Design review of a nanobody against a bacterial GIY-YIG domain-containing protein

The target was a bacterial GIY-YIG domain-containing protein, or possibly one domain of it. Its site combined a β-strand available for backbone pairing with a helical surface rich in lysine and arginine.

Target sequence: MYYVYVLKNEEGELYIGQTSDLKARLKAHNEAKNRSTRGHRWEVVYYEAYKAKEDALDRERQLKKHGQAKRWLKQRIARSLQSST

Starting nanobody (VHH, 119 residues): QVQLAETGGGLVQPGGARTLSCAASESIDSFDAMGWYRQAPGKPRELVAEISVDGETIYGDSLKGRFTISRDNAANTVNLQMNNLAPEDTALYYCNAERMRDHILTDYWGQGTQVTVSS

This is the structural model for those sequences.
Amino acid sequence: MYYVYVLKNEEGELYIGQTSDLKARLKAHNEAKNRSTRGHRWEVVYYEAYKAKEDALDRERQLKKHGQAKRWLKQRIARSLQSST
Amino acid sequence: QVQLAETGGGLVQPGGARTLSCAASESIDSFDAMGWYRQAPGKPRELVAEISVDGETIYGDSLKGRFTISRDNAANTVNLQMNNLAPEDTALYYCNAERMRDHILTDYWGQGTQVTVSS
């Protein structure tokens, strides 16, 4: 399975990524292995799973590029985004 | 440090019009999108309008046709024209700017400007 995921940090910023191993990827983000996420604590607030890698890549691009797609996602997971813990 | 400043709020009569402006401390072209949200007492914050750096617009479902969002690059503002205002439009209106860098999406918010439509 291929995952498109959203992380939230302690400042409320969101990271959008794609991976085949979400547990390993989250560990790497929180262990400062990724320059763009280094220096923050990250938690998973959302993920989608796709059988085909190309479908996951297309969805990742959509979430990063299209304002309406990001907006509908934020509305869909609004409670998860407001969690402080 | 990004700062957003809303202006144009105040008291308005039913059926009236008003323009809100949001000035940014950086070029408005540096953001992927800017927009307006509103929150009435006891209600969740809702989207009013959003405009992308490419000029594409999105309006809240209940607000289509009465409100128009635009960019003014000369003034470095994003403006919301509100027409045919009604008491249900009474709310605190917030400017928002959104930027994607290095897979990270950051939201910036203004302090809000109050629009009050007298009954």
């Amino acid at each position: 399975m291929y995952y498109v995921y959203v992380l939230k940090n302690e400042e409320g910023e969101l990271y959008i990524g794609q991976t085949s191993d979400l547990k390993a990827r989250l560990k790497a983000h929180n262990e400062a292995k990724n320059r763009s996420t280094r220096g923050h604590r990250w938690e998973v607030v959302y993920y989608e799973a796709y059988k085909a890698k190309e479908d996951a890549l297309d969805r990742e691009r959509q979430l990063k590029k299209h304002g309406q797609a990001k907006r509908w996602l934020k509305q869909r997971i609004a409670r998860s985004l407001q969690s402080s813990t | 440090q990004v700062q957003l400043a809303e202006t144009g709020g105040g008291l308005v009569q039913p059926g009236g019009a008003r323009t809100l402006s949001c000035a940014a401390s950086e070029s408005i072209d540096s953001f992927d999108a800017m927009g307006w949200y509103r929150q009435a007492p006891g209600k969740p914050r809702e989207l009013v309008a959003e405009i992308s750096v490419d000029g594409e617009t999105i309006y809240g479902d209940s607000l289509k046709g009465r409100f128009t969002i635009s960019r003014d690059n000369a003034a470095n503002t994003v403006n919301l024209q509100m027409n045919n205002l009604a008491p249900e439009d009474t709310a605190l209106y917030y400017c928002n700017a959104e930027r994607m860098r290095d897979h990270i999406l950051t939201d910036y918010w203004g302090q809000g400007t109050q629009v009050t439509v007298s009954s």

Numbering is sequential along each chain, not by an antibody scheme, and residues belong to the binder unless marked as the target's. All structures were predicted, and each outcome came from comparing those predictions, not from measurement.

At the start, CDR3 lay along the strand, where His103 and Leu105 paired with the backbones of target Ile16 and Leu14, respectively. On the helical surface, Glu98 and Asp107 formed salt bridges with target Lys74, Ile58 of CDR2 rested on target Gly67 and Gln68, and framework Leu47 met target Arg71. Each round changed the best design so far, called the reference.

Round 1. With p.Ile58Val + p.Thr106Asn, computed binding went down, and the starting design remained the reference. Valine offered less surface than Ile58 had laid against target Gly67 and Gln68, and asparagine may not have reproduced the hydrogen bond from Thr106 to target Glu13. The variant could not be placed reliably, so both explanations were inferences.

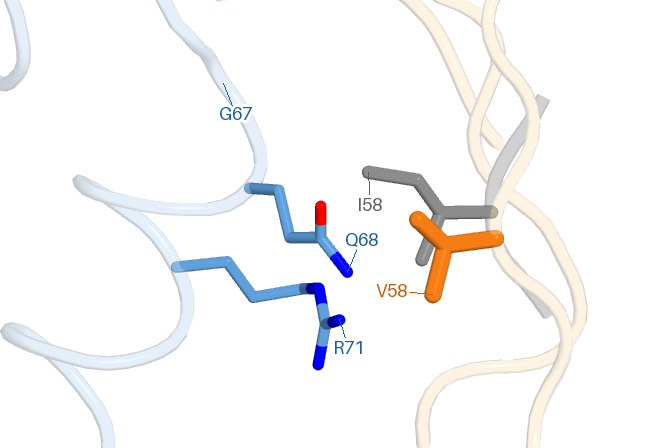
The change p.Ile58Val, with the old side chain in gray, the new one in orange, and target Gly67, Gln68 and Arg71 in blue. These views use one predicted model apiece and draw its polar contacts as dashes; the text goes by what most predictions agree on, which may be fewer bonds.

Round 2. The CDR3 pair p.Asp102Glu + p.Asp107Lys raised computed binding and became the reference. Position 107 exchanged its salt bridge with target Lys74 for contact with target Gly12 and Glu13, including a backbone hydrogen bond to the latter, an acidic neighbor that plausibly suited lysine. Position 102 stayed marginal. The binder also shifted, bringing Glu50 into a salt bridge with target Lys74 and Glu56 against target Arg71, while Thr106 lost its hydrogen bond.

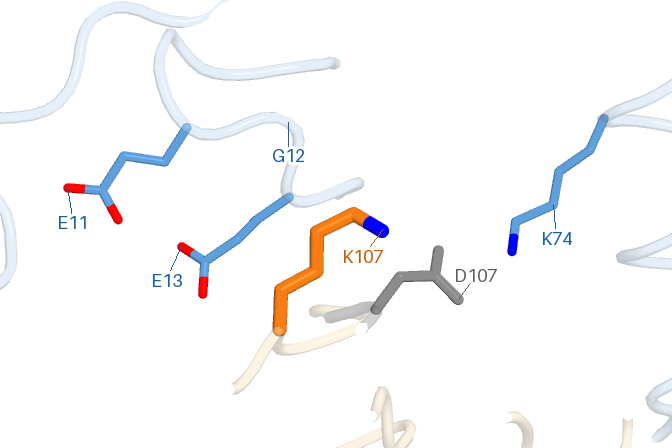
The change p.Asp107Lys, with target Glu11, Gly12, Glu13 and Lys74.

Round 3. Computed binding fell sharply with p.Asp54Gly + p.Glu98Arg + p.Met100Val + p.Ile104Met, which were discarded. No dependable pose emerged, but arginine put a positive charge where Glu98 had paired with target Lys74, making repulsion a likely contributor. Valine also lacked the reach of Met100, which had lain against target Ile16 and Lys64.

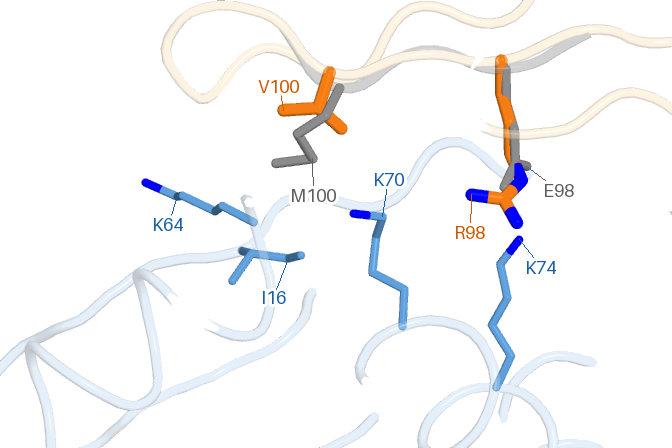
The changes p.Glu98Arg + p.Met100Val, overlaid on the earlier pose, with target Ile16, Lys64, Lys70 and Lys74.

Round 4. The set p.Ser52Leu + p.Glu56Gly + p.Glu98Pro + p.Thr106Asn sent computed binding far down and was not kept. It removed the side chains of Ser52, which had hydrogen-bonded to target Arg71, Glu56, which had leaned on that arginine, and Glu98, the partner of target Lys74. Proline may also have distorted CDR3, although the prediction was too uncertain to show this.

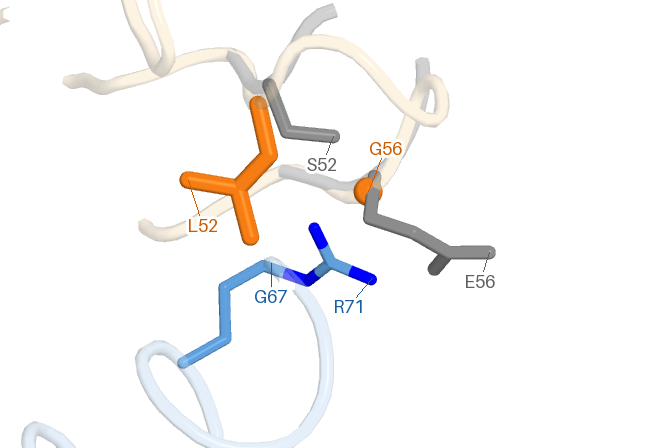
The changes p.Ser52Leu + p.Glu56Gly, overlaid on the earlier pose, with target Gly67 and Arg71.

Round 5. After p.Glu50Arg + p.Asp54Tyr in CDR2, computed binding dropped steeply, and the reference stood. Glu50 had formed a salt bridge with target Lys74, whereas Asp54 had only grazed target Arg71. Losing two acids and adding a base probably suited this positive surface poorly, though the new contacts could not be determined.

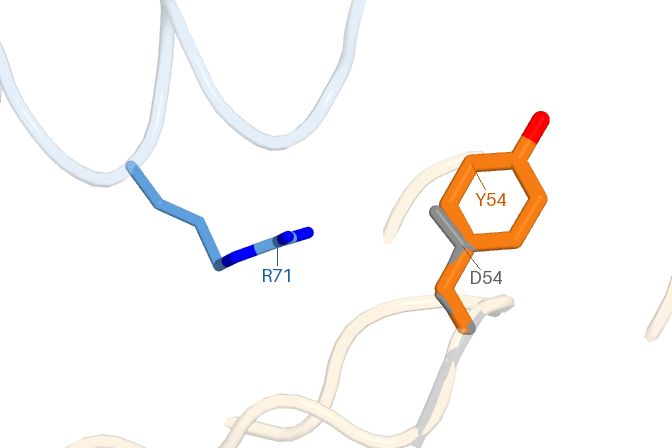
The change p.Asp54Tyr, overlaid on the earlier pose, with target Arg71.

Round 6. The combination p.Glu56Asp + p.Ile104Val + p.Leu105Ile + p.Thr106Glu lowered computed binding greatly and was dropped. Ile104 had rested on target Tyr15 and Trp42, and Leu105 on target Leu14 and Lys70. Shortening one and moving the branch point of the other may have spoiled the fit along the strand, but without a trustworthy pose the cause stayed open.

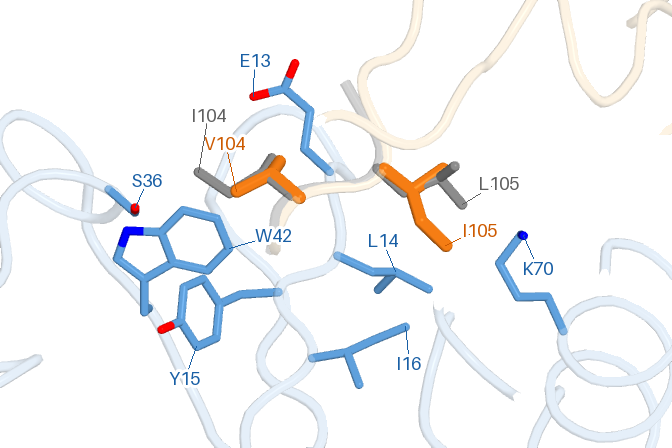
The changes p.Ile104Val + p.Leu105Ile, with target Glu13 to Ile16, Ser36, Trp42 and Lys70.

Round 7. Computed binding went up with p.Phe31Leu + p.Glu56Thr + p.Glu102Asp + p.Lys107Gly, and all four were carried forward. The restored Asp102 made a backbone hydrogen bond to target Ser36, while Leu31 in CDR1, Thr56 and Gly107 had no lasting contacts. A shift in pose returned Leu47 to target Arg71, Ile58 to target Gln68 and Ile104 to target Glu13, and parted Glu50 from target Lys74. The gain may have come from this reseating.

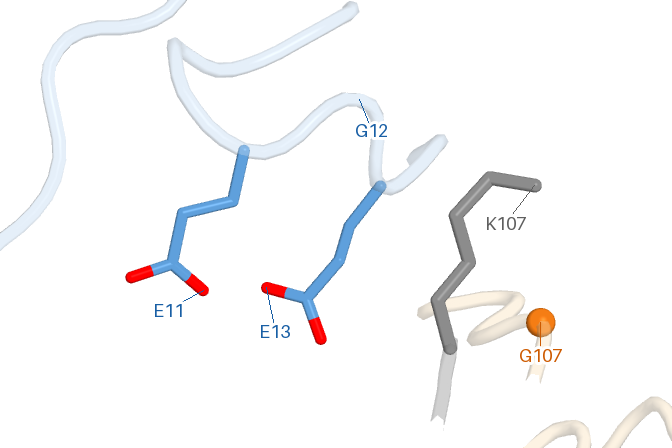
The change p.Lys107Gly, with target Glu11, Gly12 and Glu13.

Round 8. The pair p.His103Gly + p.Gly107Asp brought computed binding down and was set aside. His103 had nestled against target Tyr15 and Lys64 and hydrogen-bonded to both that lysine and the backbone of target Ile16. Glycine kept only the backbone-to-backbone bond. Asp107 regained its salt bridge with target Lys74, apparently without making up for the missing ring.

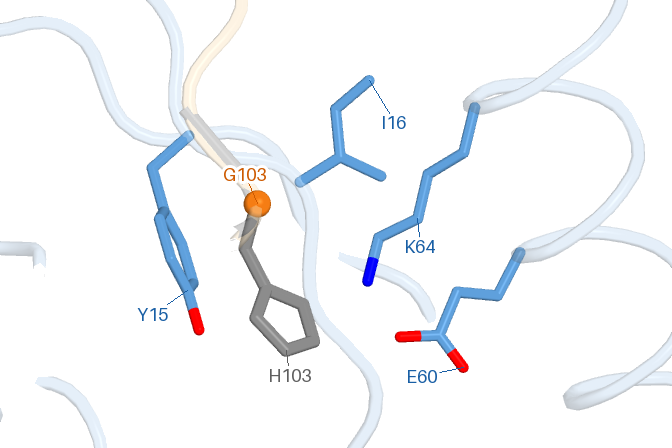
The change p.His103Gly, with target Tyr15, Ile16, Glu60 and Lys64.

Round 9. With p.Thr56Glu + p.Glu98Asn, computed binding declined, leaving the reference unchanged. Position 56 had no stable contact in either form, while the shorter, neutral Asn98 merely brushed target Lys74. Loss of the salt bridge to that lysine was the likelier cause, in line with rounds 3 and 4.

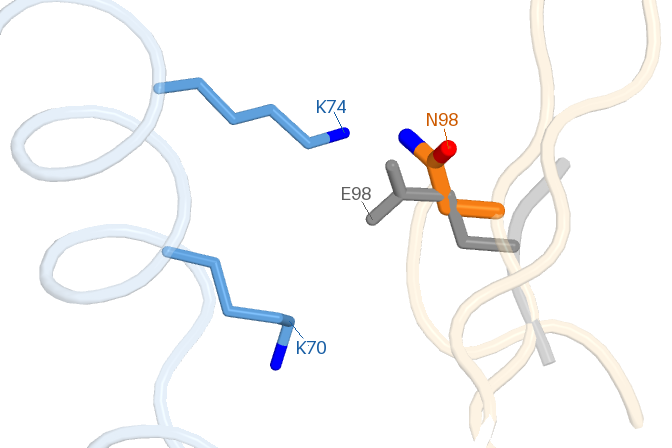
The change p.Glu98Asn, with target Lys70 and Lys74.

Round 10. Computed binding went far down with p.Leu105Tyr + p.Thr106Ile, and neither was retained. Tyrosine may have been too large for the space Leu105 filled between target Leu14 and Lys70, and isoleucine had no hydroxyl to continue the hydrogen bond from Thr106 to target Glu13. No reliable complex was available to check either idea.

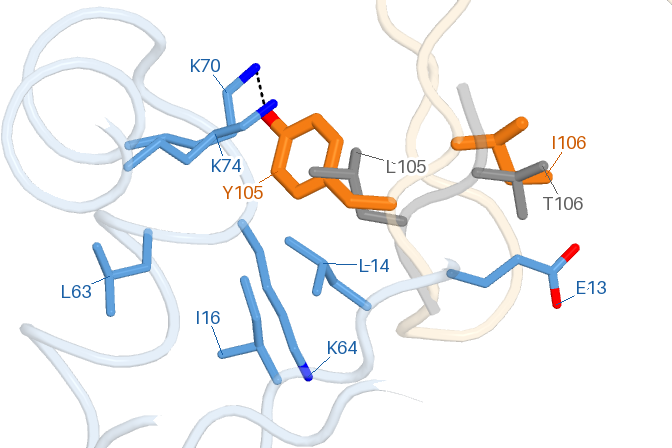
The changes p.Leu105Tyr + p.Thr106Ile, with target residues including Glu13, Leu14, Ile16 and Lys70.

Round 11. The pair p.Ile58Phe + p.Asp102Ser moved computed binding up and gave a new reference. Where Ile58 had touched target Gln68, Phe58 lay against target Arg71 and Gln75, long side chains that can pack well on an aromatic face. Ser102 lost the backbone hydrogen bond to target Ser36, and Met100 regained target Ile16. The ring was a plausible source of the gain but was not tested alone.

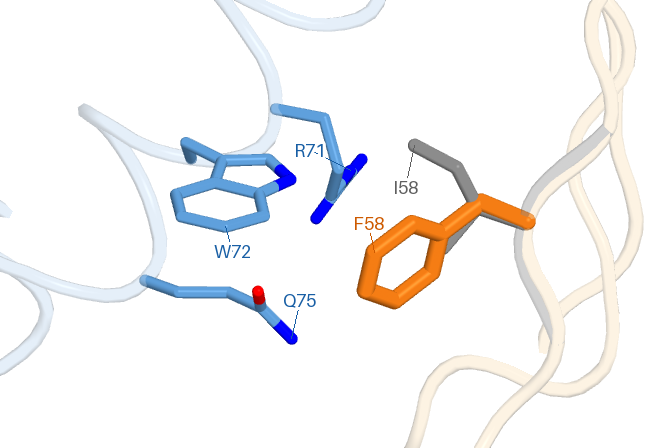
The change p.Ile58Phe, with the earlier binder overlaid on the new pose, beside target Arg71, Trp72 and Gln75.

Round 12. Under p.Glu50Leu + p.Ser52Ala + p.Phe58Ile + p.Leu105Ile, computed binding fell a long way, and the reference held. Glu50 had by now formed a salt bridge with target Arg71, which leucine could not replace, and Ile58 retreated to target Gly67 and Gln68. Framework Tyr37 also lost its hydrogen bond to target Arg71. Ile105 kept its backbone pairing in the shifted pose but His103 did not, so both parts of the interface probably suffered.

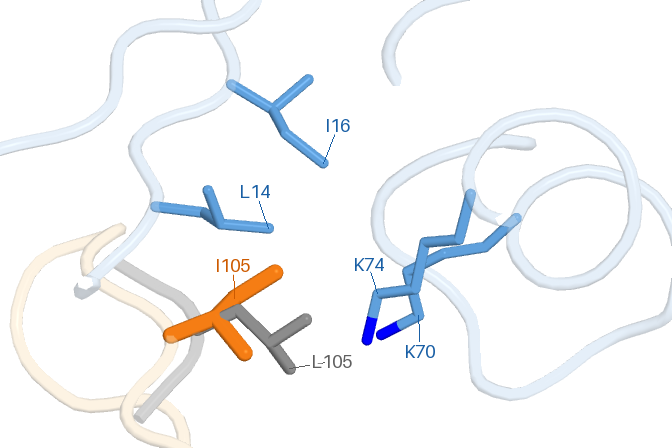
The change p.Leu105Ile, with target Leu14, Ile16, Lys70 and Lys74.

Round 13. The pair p.Phe58Ile + p.His103Asn cut computed binding heavily and was discarded. Asn103 preserved the backbone pairing and hydrogen-bonded to target Tyr15 and Lys64, but lacked histidine's additional bond to the backbone of target Ile16. Position 58 again left target Arg71 and Gln75, while Met100 and Leu105 lost some packing on the strand. Either change could have contributed.

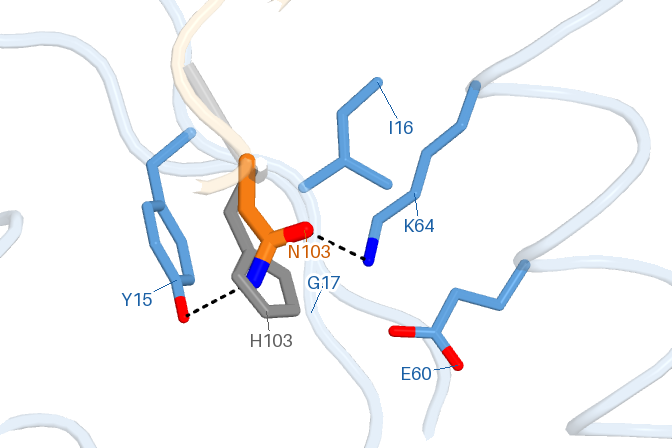
The change p.His103Asn, with target Tyr15, Ile16, Gly17, Glu60 and Lys64.

Round 14. With p.Ser52Phe + p.Ser102Gly, computed binding rose, and the variant became the reference. Ser52 had scarcely reached target Gly67 and Gln68, whereas Phe52 covered both and target Arg71, probably using the room left by the target's glycine. Thr57 added a backbone hydrogen bond to target Gln68. Position 102 still only skimmed target Lys64, so the contacts pointed to the ring without proving its role.

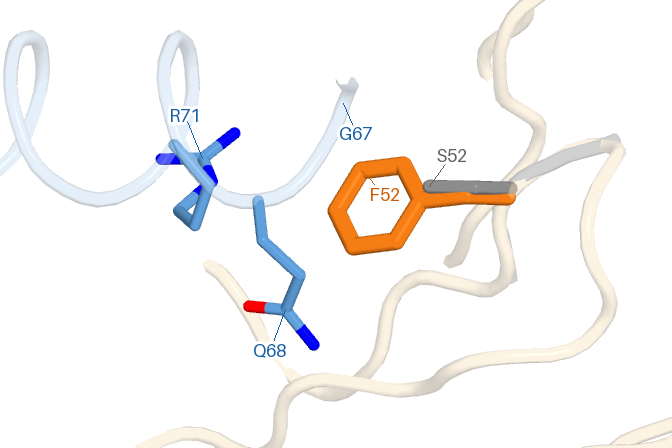
The change p.Ser52Phe, with target Gly67, Gln68 and Arg71.

Round 15. Computed binding dropped sharply with p.Phe58Leu + p.Gly102Leu, which were not kept. Leu58 held target Arg71 but no longer reached target Gln75. That arginine lost contact with Leu47, though it gained a salt bridge with Glu98. Leu102 stayed peripheral, but may have restricted a loop shape that glycine allowed. The contacts only partly explained so large a fall.

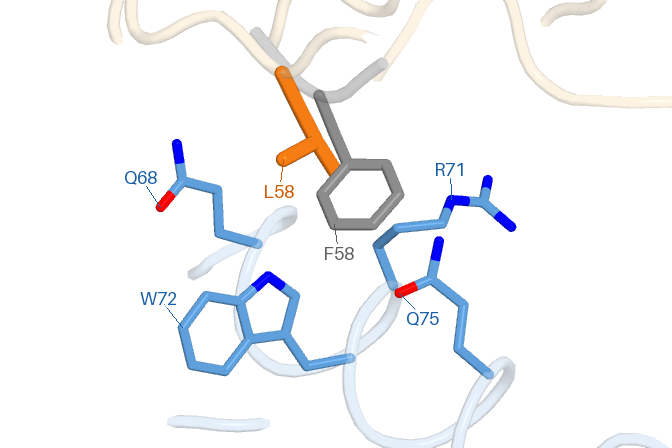
The change p.Phe58Leu, with target Gln68, Arg71, Trp72 and Gln75.

Round 16. The pair p.Glu50Lys + p.Phe58Trp drove computed binding far down and was dropped. Lys50 replaced the salt bridge to target Arg71 with a like charge that hardly made contact. Trp58 lay against target Gln68, Arg71 and Trp72 but left target Gln75, and Tyr37 and Thr57 lost their hydrogen bonds. The charge reversal made tryptophan impossible to judge on its own.

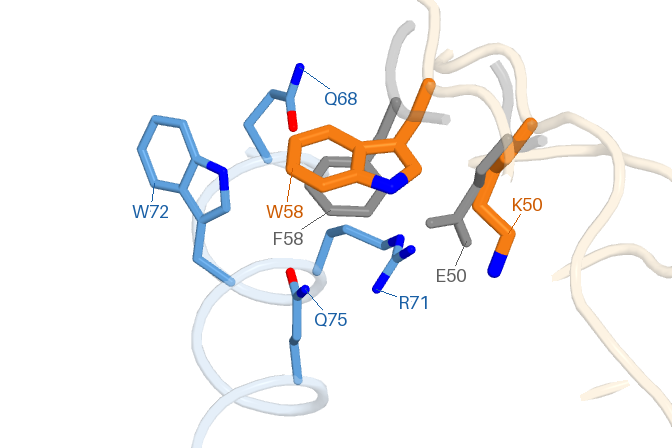
The changes p.Glu50Lys + p.Phe58Trp, with target Gln68, Arg71, Trp72 and Gln75.

Round 17. After p.Glu50Arg + p.Ile104Val, computed binding went steeply down, and the reference stayed. Arginine at position 50 would be expected to repel target Arg71, and valine offered less surface than Ile104 had presented to target Glu13, Ser36 and Trp42. The variant's placement was too uncertain to confirm either effect.

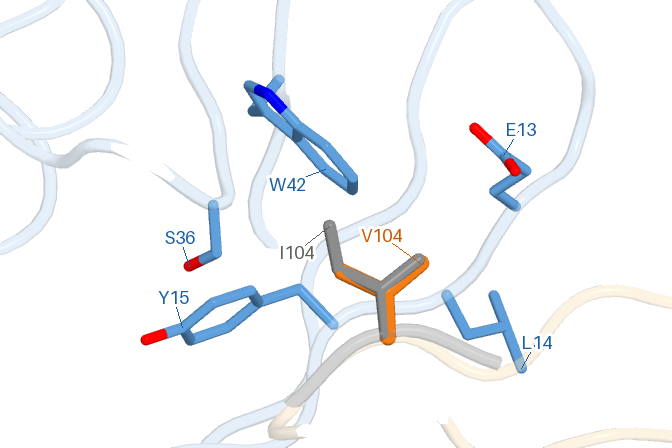
The change p.Ile104Val, with target Glu13, Leu14, Tyr15, Ser36 and Trp42.

The best design was the reference from round 14, with a confidently predicted interface and computed binding far above the start. Its net changes were p.Phe31Leu + p.Ser52Phe + p.Glu56Thr + p.Ile58Phe + p.Asp102Gly + p.Asp107Gly.

Final sequence: QVQLAETGGGLVQPGGARTLSCAASESIDSLDAMGWYRQAPGKPRELVAEIFVDGTTFYGDSLKGRFTISRDNAANTVNLQMNNLAPEDTALYYCNAERMRGHILTGYWGQGTQVTVSS

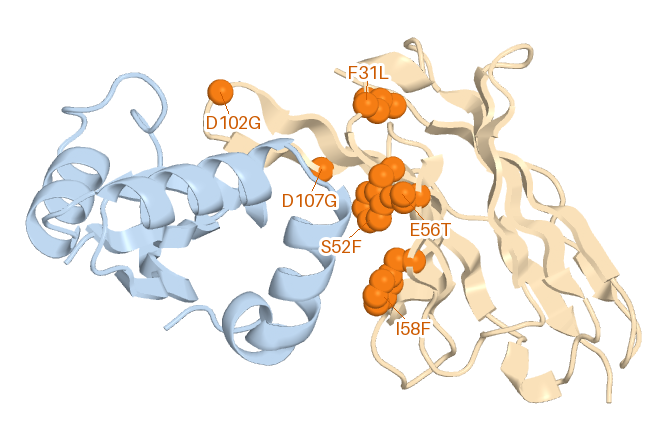
The whole final complex, with the target in pale blue, the binder in pale orange, and side chains that differ from the start as orange spheres.

No change was tested alone, so the preferences at each position were inferred. Along the strand, the predictions favored keeping the CDR3 core: His103 and Leu105 for backbone pairing and close side-chain fit, Met100 and Ile104 for hydrophobic packing, and Thr106 for its hydrogen bond to target Glu13. Positions 56, 102 and 107 varied among the references and contributed little contact in the end.

On the helical surface, the predictions favored acids and aromatic rings. Glu98 paired with target Lys74 and Glu50 with target Arg71, an arginine also surrounded by Tyr37, Leu47, Phe52 and Phe58. The two phenylalanines extended the contact to target Gly67, Gln68 and Gln75. The designs with the best computed binding avoided a positive charge at 50, loss of the acid at 98, a smaller aliphatic residue at 58, and even conservative replacements at 103 to 105.